Client: What is the target?

Consultant: It is a small CPxCG-related zinc finger protein from Halobacteria, or possibly one domain of it.

Client: These are the sequences, with a 94-residue minibinder as the starting design.

Target: MTCPDCGSERVTFGVPEDLRESLPEQSASATLCTHCLRLDPTDAATQDDPDFSAVSDAFPGGDAGVAMALAVGLLDSLALYRSEIADLLERVERGGTDPLLVLDRLAADPEIDPTFDPDRRRTQAEQLLYE

Starting binder: NEILERIIKTAKALKKGPKDESEEKQFVKMFIETLKEVDLNLEILEDFAEIMEKLYKRFEREYDSSEEKNKEILSLYAEIIALLKERIEEKKSQ

Structure prediction before any mutation:
């Protein structure tokens, strides 16, 4: 399935039960657009180990990758999901990946054109992690 | 802060998707009333402005804007956006 906003490919991934409260619809699965980073719920069947390299090679694997995908996808609504995003970014950190470096890579990537301001959201994400 | 929680809850309800135009109008009116009672920092004001512009466009796509009930809802969204932008400018000049 393609992104409803830009028509680009999307990564489909399963959302672990303990992370579903972070989603607006609390769905068991979601998609992340590889271009504009739009996050949507989905009923589509998912694979156990989603490949986020279609978005960026900076993404971690496994559950940390899912947490990073959810955090990135919620950035367009940061004011609404501040605590959820903070929680997700902490999970990425605990998994051994600096989520701010992932955001820096996304902001610098010419193939990524999000609907939010990536530099502003990177600054906000840093504040959530340290404050 | 009870008032901040109310405005966030209302915005989440709008983004999640009201079931129809009547519910959307109700939530938009609640957002305006709550916005008038709360003092938000610049960061949150800018975030809400972006969100409300997207919700305006979503409503415009989903409903026939030539109908009077829908014109009223679009006008309420425009009022929210104008108020948020006014407050953003005030915060930037402080």
């Amino acid at each position: 399935m393609t992104c409803p906003d830009c028509g680009s490919e999307r990564v489909t991934f399963g959302v672990p039960e303990d992370l579903r409260e972070s989603l607006p619809e609390q769905s068991a699965s979601a998609t992340l657009c590889t271009h504009c980073l739009r996050l949507d719920p989905t009923d589509a069947a998912t694979q156990d180990d989603p490949d986020f390299s279609a978005v960026s090679d900076a993404f971690p694997g496994g559950d940390a990758g899912v947490a990073m995908a959810l955090a990135v996808g919620l950035l367009d609504s940061l004011a609404l999901y501040r605590s959820e995003i903070a929680d997700l970014l902490e999970r990425v950190e605990r998994g051994g990946t600096d989520p701010l470096l992932v955001l820096d890579r996304l902001a610098a990537d010419p193939e990524i054109d999000p609907t939010f301001d990536p530099d502003r959201r990177r600054t906000q994400a840093e504040q959530l992690l340290y404050e | 802060n009870e008032i901040l929680e109310r405005i966030i809850k209302t915005a989440k309800a709008l983004k999640k998707g009201p079931k129809d135009e009547s519910e959307e109008k109700q939530f938009v009116k609640m957002f305006i009333e709550t916005l008038k009672e709360v003092d938000l920092n610049l960061e949150i004001l800018e975030d809400f402005a972006e969100i409300m512009e997207k919700l305006y466009k979503r409503f415009e796509r989903e409903y026939d804007s030539s109908e009077e009930k829908n014109k009223e809802i679009l006008s309420l969204y425009a009022e929210i956006i104008a108020l948020l932008k006014e407050r953003i400018e005030e915060k930037k000049s402080q």

Where is the site?

Consultant: It spans the target's D76 to E84, including A79, L80 and Y81, and a second patch around T115, R120, R121 and Q124. The target's P24 and E25 lie in a loop at the edge. The binder approaches with its helices 1 and 3. Nothing here is measured: every structure and outcome comes from a computational prediction.

Client: What does the substitution F48L do to the binder?

Consultant: Computed binding goes up. In helix 3, F48 rests against the target's A79 and L80, whereas leucine only grazes L80. Meanwhile, the binder's K16 picks up contact with the target's P24. Less contact at position 48 is no obvious advantage, but a smaller hydrophobic side chain may let the helices settle more comfortably. This mutant becomes the running best.

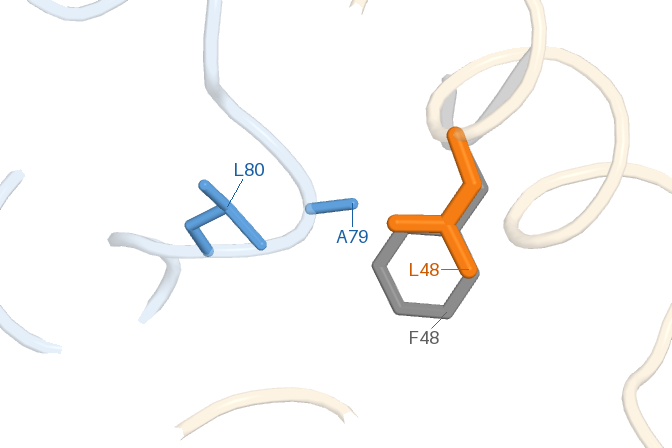
F48L beside the target's A79 and L80, with the old side chain in gray, the new one in orange and target residues in blue. The close-ups each come from a single predicted structure, whose polar contacts are dashed; the text goes by what most predictions agree on, which may be fewer bonds.

Client: What about A11S+K12G, in helix 1?

Consultant: Computed binding goes down sharply, and the model cannot place the binder reliably. In the running best, A11 touches the target's L80. K12 lies along L80 and Y81, hydrogen-bonds to the L80 backbone and forms a salt bridge with the target's E84. Glycine gives up both lysine's long hydrocarbon stem and its charge, and can loosen a helix. That is a plausible cause, though the serine may contribute. Neither substitution is kept.

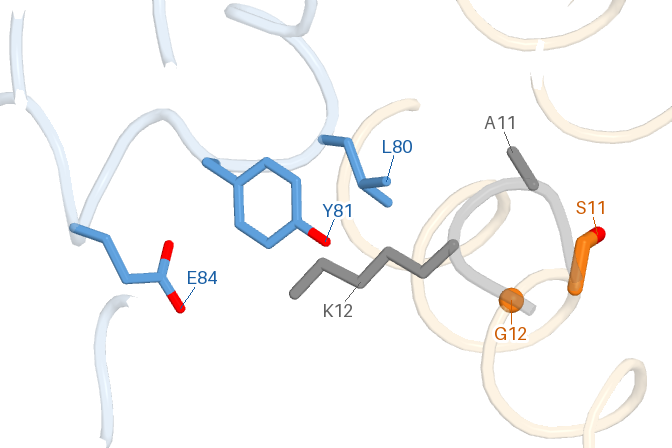
A11S+K12G with the target's L80, Y81 and E84.

Client: How does I51T fare?

Consultant: It takes computed binding down. I51, in helix 3, nestles against the target's S77 and L80, while the shorter, polar threonine just brushes D76. A backbone hydrogen bond between the binder's E43 and the target's R120 also disappears. The inference is that L80 benefits from a substantial nonpolar neighbor here, and isoleucine stays.

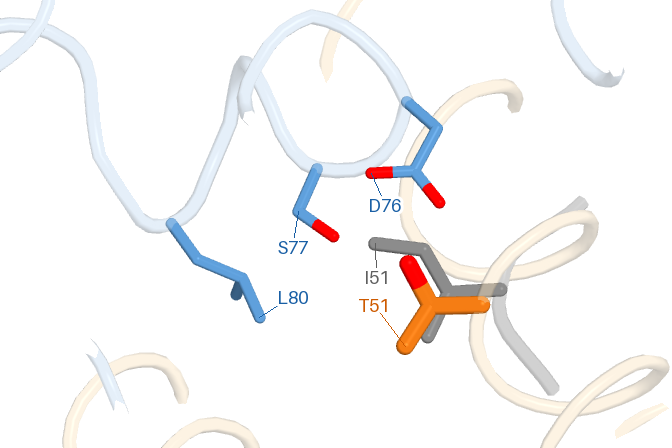
I51T near the target's D76, S77 and L80.

Client: And L4Y+I44T?

Consultant: Computed binding goes up with this pair. Neither L4 in helix 1 nor I44 in helix 3 has a steady contact with the target. Afterwards, Y4 lightly touches the target's A79 and R82, and T44 lightly touches A79. The binder's R61 also leaves the vicinity of the target's R38, perhaps easing repulsion, although K16 loses the target's P24 and K54 loses a hydrogen bond to T115. These small shifts do not clearly explain the gain or say which substitution provides it. Both enter the running best.

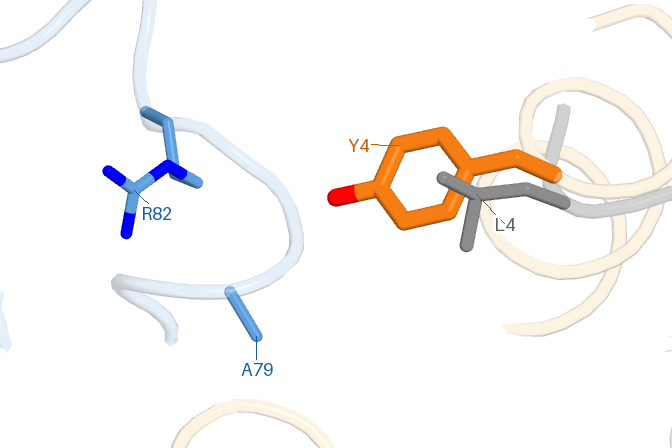
L4Y with the target's A79 and R82.

Client: What happens with D47E+I51K?

Consultant: There is a large drop in computed binding, with no dependable arrangement of the complex. D47, in helix 3, normally forms salt bridges with the target's R120 and R121, hydrogen-bonds to Q124 and touches A79. Glutamate keeps the charge but holds it farther out, which may spoil that geometry. Lysine at 51 brings a charge to where isoleucine meets the target's L80. Either could be responsible, and the running best is unchanged.

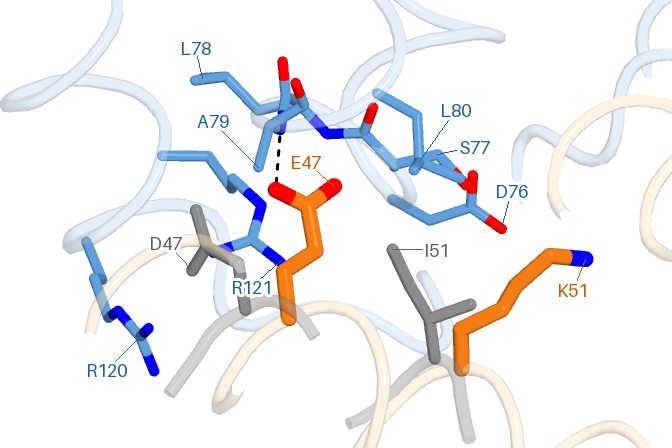
D47E+I51K facing the target's D76 to L80, R120 and R121.

Client: Suppose the same positions take D47G+I51M.

Consultant: Computed binding again goes far down. G47 retains just a faint touch on the target's A79, without the salt bridges or the hydrogen bond. M51 still reaches the target's L80 but not S77, and the binder's K15 loses a salt bridge to the target's D76. Removing the acid beside the arginines looks costly, though methionine's share cannot be separated. The pair is dropped.

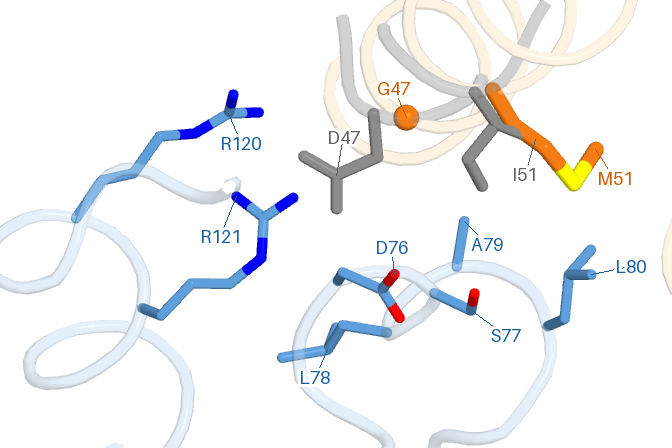
D47G+I51M facing the target's D76 to L80, R120 and R121.

Client: What does K54N do?

Consultant: Computed binding stays about level. K54, farther along helix 3, hydrogen-bonds to the backbone of the target's T115, which the shorter asparagine scarcely reaches. Elsewhere, the binder's R61 gains a salt bridge with the target's D5, while K12 loses its bridge to E84 and K15 its hydrogen bond to S77. These changes may offset one another, or each may matter little. The running best keeps its lysine.

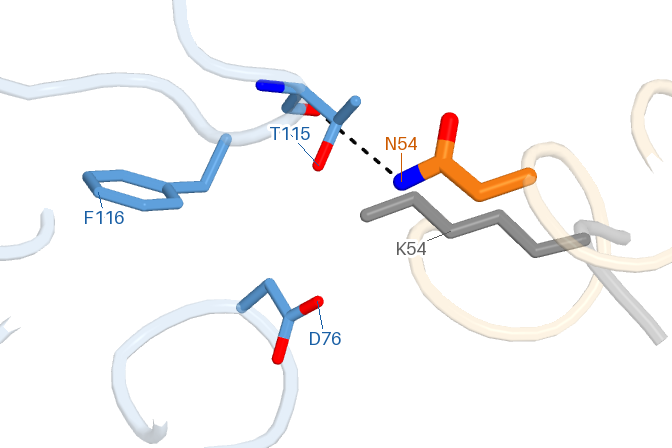
K54N near the target's D76, T115 and F116.

Client: How about A11G+K16A?

Consultant: Computed binding goes up by a large margin. Both substitutions shrink side chains in helix 1. G11 has only slight contact with the target's L80, where alanine sat against it, and position 16 moves from touching the target's E25 to resting on P24. The binder's L48 now fits against the target's A79 and L80, while D47 loses its touch on A79. Less bulk may let the helices seat better around L80, but neither substitution can be credited alone. This mutant is the new running best.

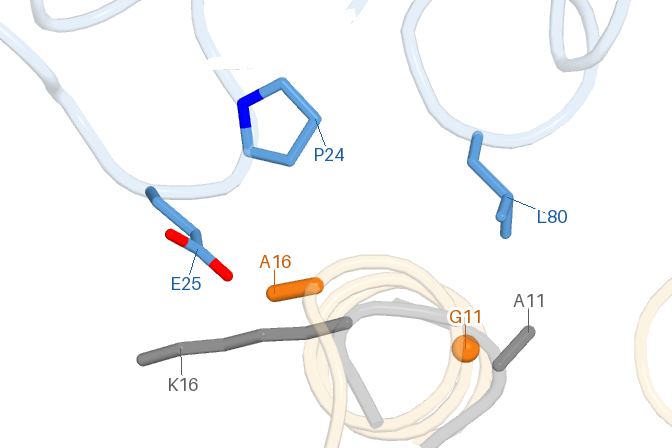
A11G+K16A with the target's P24, E25 and L80.

Client: And K15R, in the same helix?

Consultant: Computed binding is essentially unchanged. K15 forms a salt bridge with the target's D76. Arginine instead pairs with the target's E25, touches P24 and hydrogen-bonds to S77. A long, positive side chain seems able to find an acidic partner either way, and the added contacts bring no clear benefit. K15 stays.

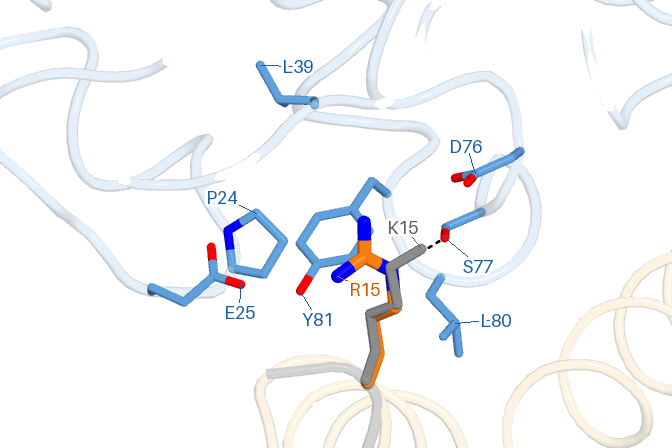
K15R among target residues including P24, E25, D76 and S77.

Client: What comes of K12H+K54Y?

Consultant: Computed binding goes down steeply, and the binder's position becomes uncertain. K12 had been lying across the target's L80 and Y81 and pairing with E84, while K54 hydrogen-bonded to T115. Histidine is shorter and mostly uncharged, so it is a poor stand-in for lysine. Since asparagine was tolerated at 54, suspicion leans toward position 12, but a bulky tyrosine could cause trouble of its own. Both lysines remain.

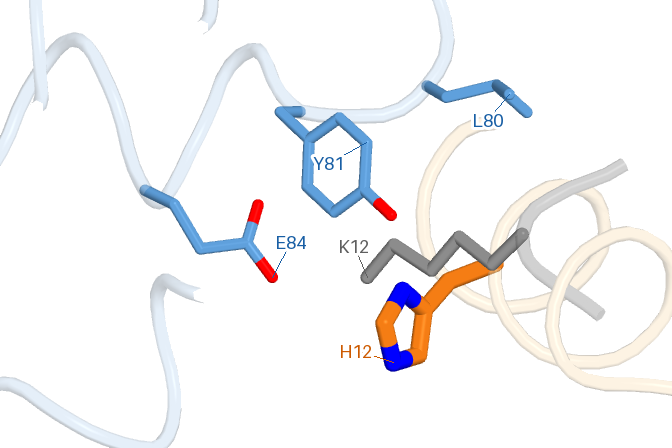
K12H with the target's L80, Y81 and E84.

Client: What is the result for K15E+E43Q?

Consultant: A large fall in computed binding, without a trustworthy model of the complex. K15E puts a negative charge where lysine paired with the target's D76, so repulsion is likely. E43, in helix 3, touches and hydrogen-bonds to the target's Q124 and has a backbone hydrogen bond with R120. Glutamine could in principle keep those, but it removes an acid from beside a positive patch. The two effects cannot be separated, and neither substitution is adopted.

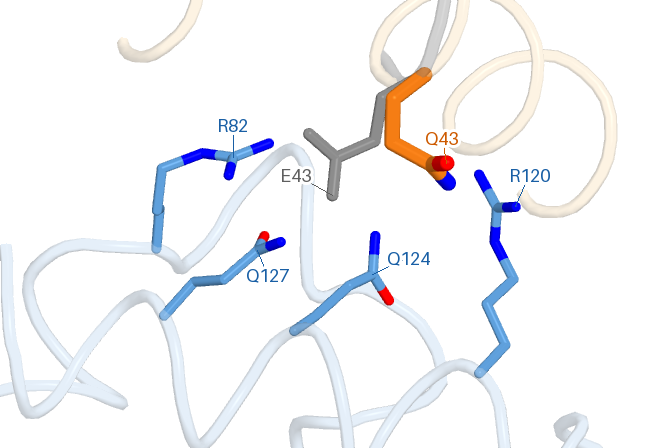
E43Q overlaid on the earlier design's pose, with the target's R82, R120, Q124 and Q127.

Client: And E43H+D47S?

Consultant: Here computed binding goes far down, and no convincing placement emerges. Both original acids hydrogen-bond to the target's Q124, and D47 also bridges to R120 and R121. Histidine and serine can form hydrogen bonds but offer no negative charge, which suggests that polarity alone is not enough for this patch. The running best keeps both acids.

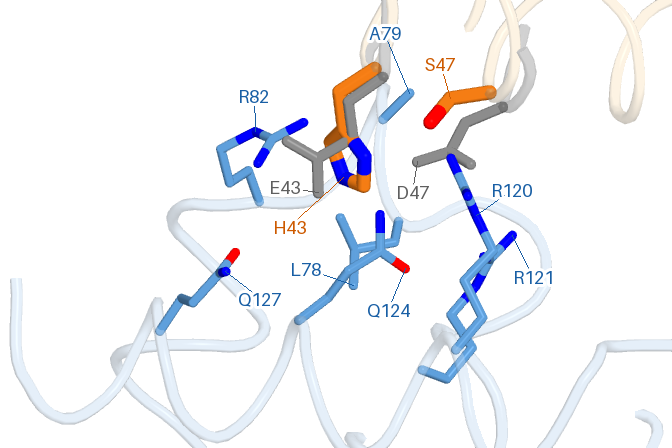
E43H+D47S overlaid on the earlier design's pose, with target residues including R120, R121 and Q124.

Client: How does L48Y+E50R compare?

Consultant: It sends computed binding down a long way. Y48 touches the target's A79 and L80 just as leucine does, but R50 turns a salt bridge with the target's R121 into a meeting of like charges. The binder's I8 also loses the target's L80, K15 loses D76, and D47 loses its hydrogen bond to Q124. New contacts, from D47 to A79 and from K54 to D76, do not compensate. Repulsion and the larger ring may both displace the binder, so the pair is set aside.

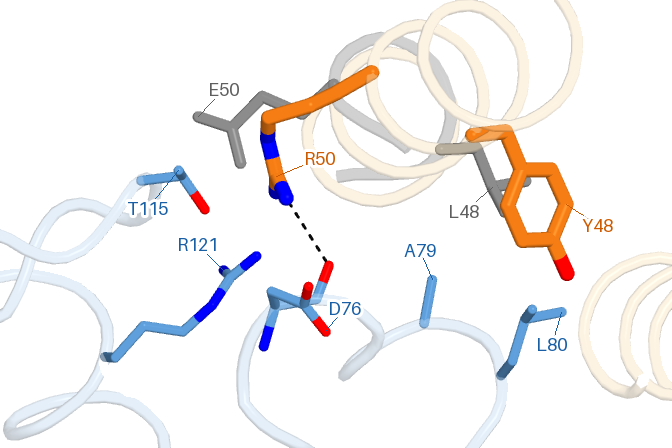
L48Y+E50R with target residues including A79, L80 and R121.

Client: What about Y4K+E46I?

Consultant: Computed binding goes down heavily, leaving the binding arrangement unresolved. Y4 only skims the target's A79, whereas E46, in helix 3, forms a salt bridge with R120. Isoleucine cannot replace that pairing, and lysine at 4 may add positive charge near the target's R82. Both are plausible costs, and neither substitution is carried forward.

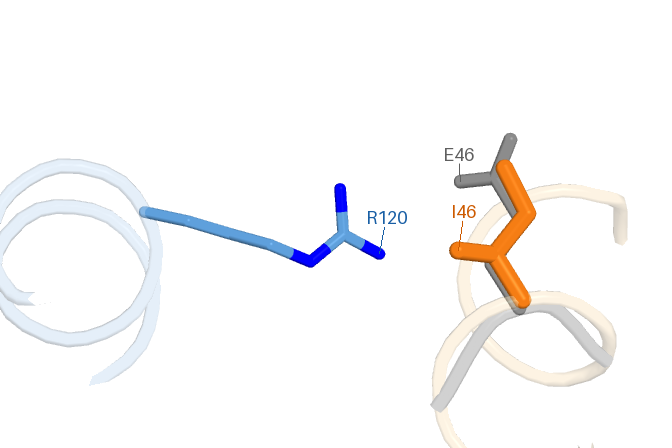
E46I overlaid on the earlier design's pose, beside the target's R120.

Client: And K12N+A16N?

Consultant: The result is a steep drop in computed binding, with no reliable docking. Asparagine at 12 lacks the reach to lie along the target's L80 and Y81 and the charge to pair with E84. At 16, it puts a larger, polar group where alanine meets the target's P24. Every mutant replacing K12 has fared badly, which points to that lysine, although each also carries another substitution. The running best stands.

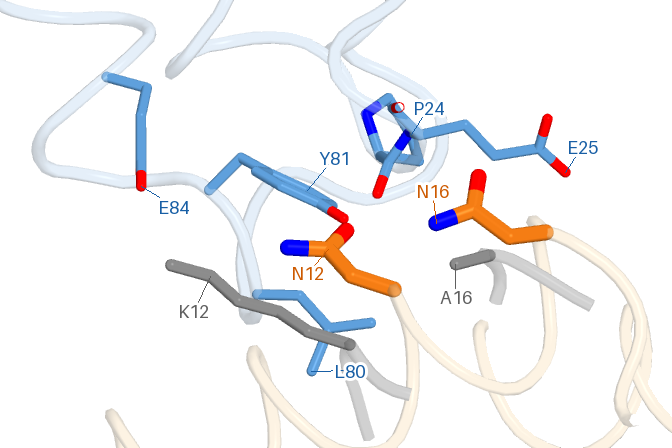
K12N+A16N overlaid on the earlier design's pose, with the target's P24, E25, L80, Y81 and E84.

Client: What does K15L do?

Consultant: Computed binding goes down markedly. Leucine exchanges the salt bridge with the target's D76 for nonpolar contact with L80. The binder gains salt bridges from E50 to the target's R120 and from K54 to D76, yet they do not rescue it. Given that arginine is tolerated, position 15 appears to need a long, positive side chain. The lysine is retained.

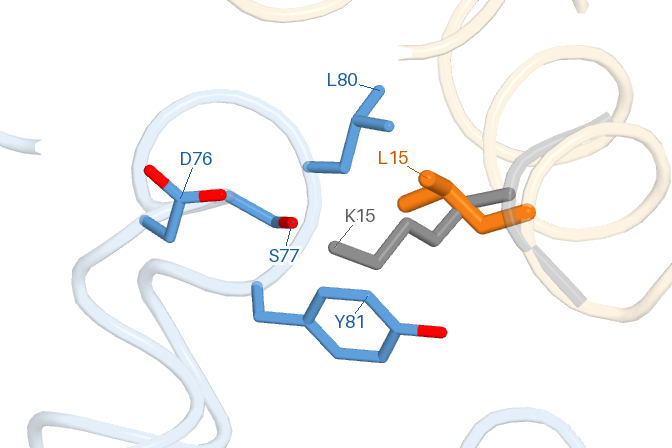
K15L with the target's D76, S77, L80 and Y81.

Client: Which design is best overall?

Consultant: The one carrying L4Y+A11G+K16A+I44T+F48L. Its computed binding is far above that of the starting design, and its interface is predicted with confidence, although the binder's R61 again sits near the target's like-charged R38.

Final binder: NEIYERIIKTGKALKAGPKDESEEKQFVKMFIETLKEVDLNLETLEDLAEIMEKLYKRFEREYDSSEEKNKEILSLYAEIIALLKERIEEKKSQ

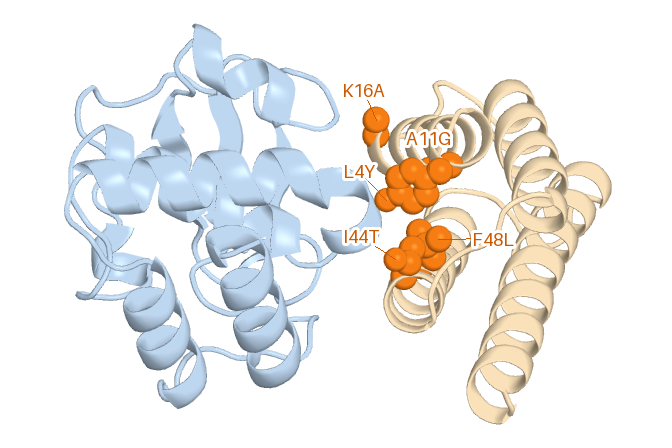
The whole final complex, with the target in pale blue, the binder in pale orange and the side chains that differ from the start as orange spheres.

Client: So what does this target want from a binder?

Consultant: The predictions favor nonpolar cover for the target's L80, supplied by the binder's I8, L48, I51 and the stem of K12. Leucine does better than phenylalanine at 48, and isoleucine better than threonine at 51. They also favor small residues at 11 and 16, and Y4 with T44, though each is supported only as a pair.

Around that core, they favor matched charges: lysine at 12 toward the target's E84, lysine or arginine at 15 toward D76 or E25, and acids at 43, 46, 47 and 50 toward R120, R121 and Q124. The evidence for K12 and the acids comes from double substitutions, so their individual weights are uncertain. Position 54 accepts asparagine as well as lysine.

They disfavor neutralizing or reversing those matched charges, shortening K12, and making position 51 polar. Extra contacts alone are no assurance of better computed binding.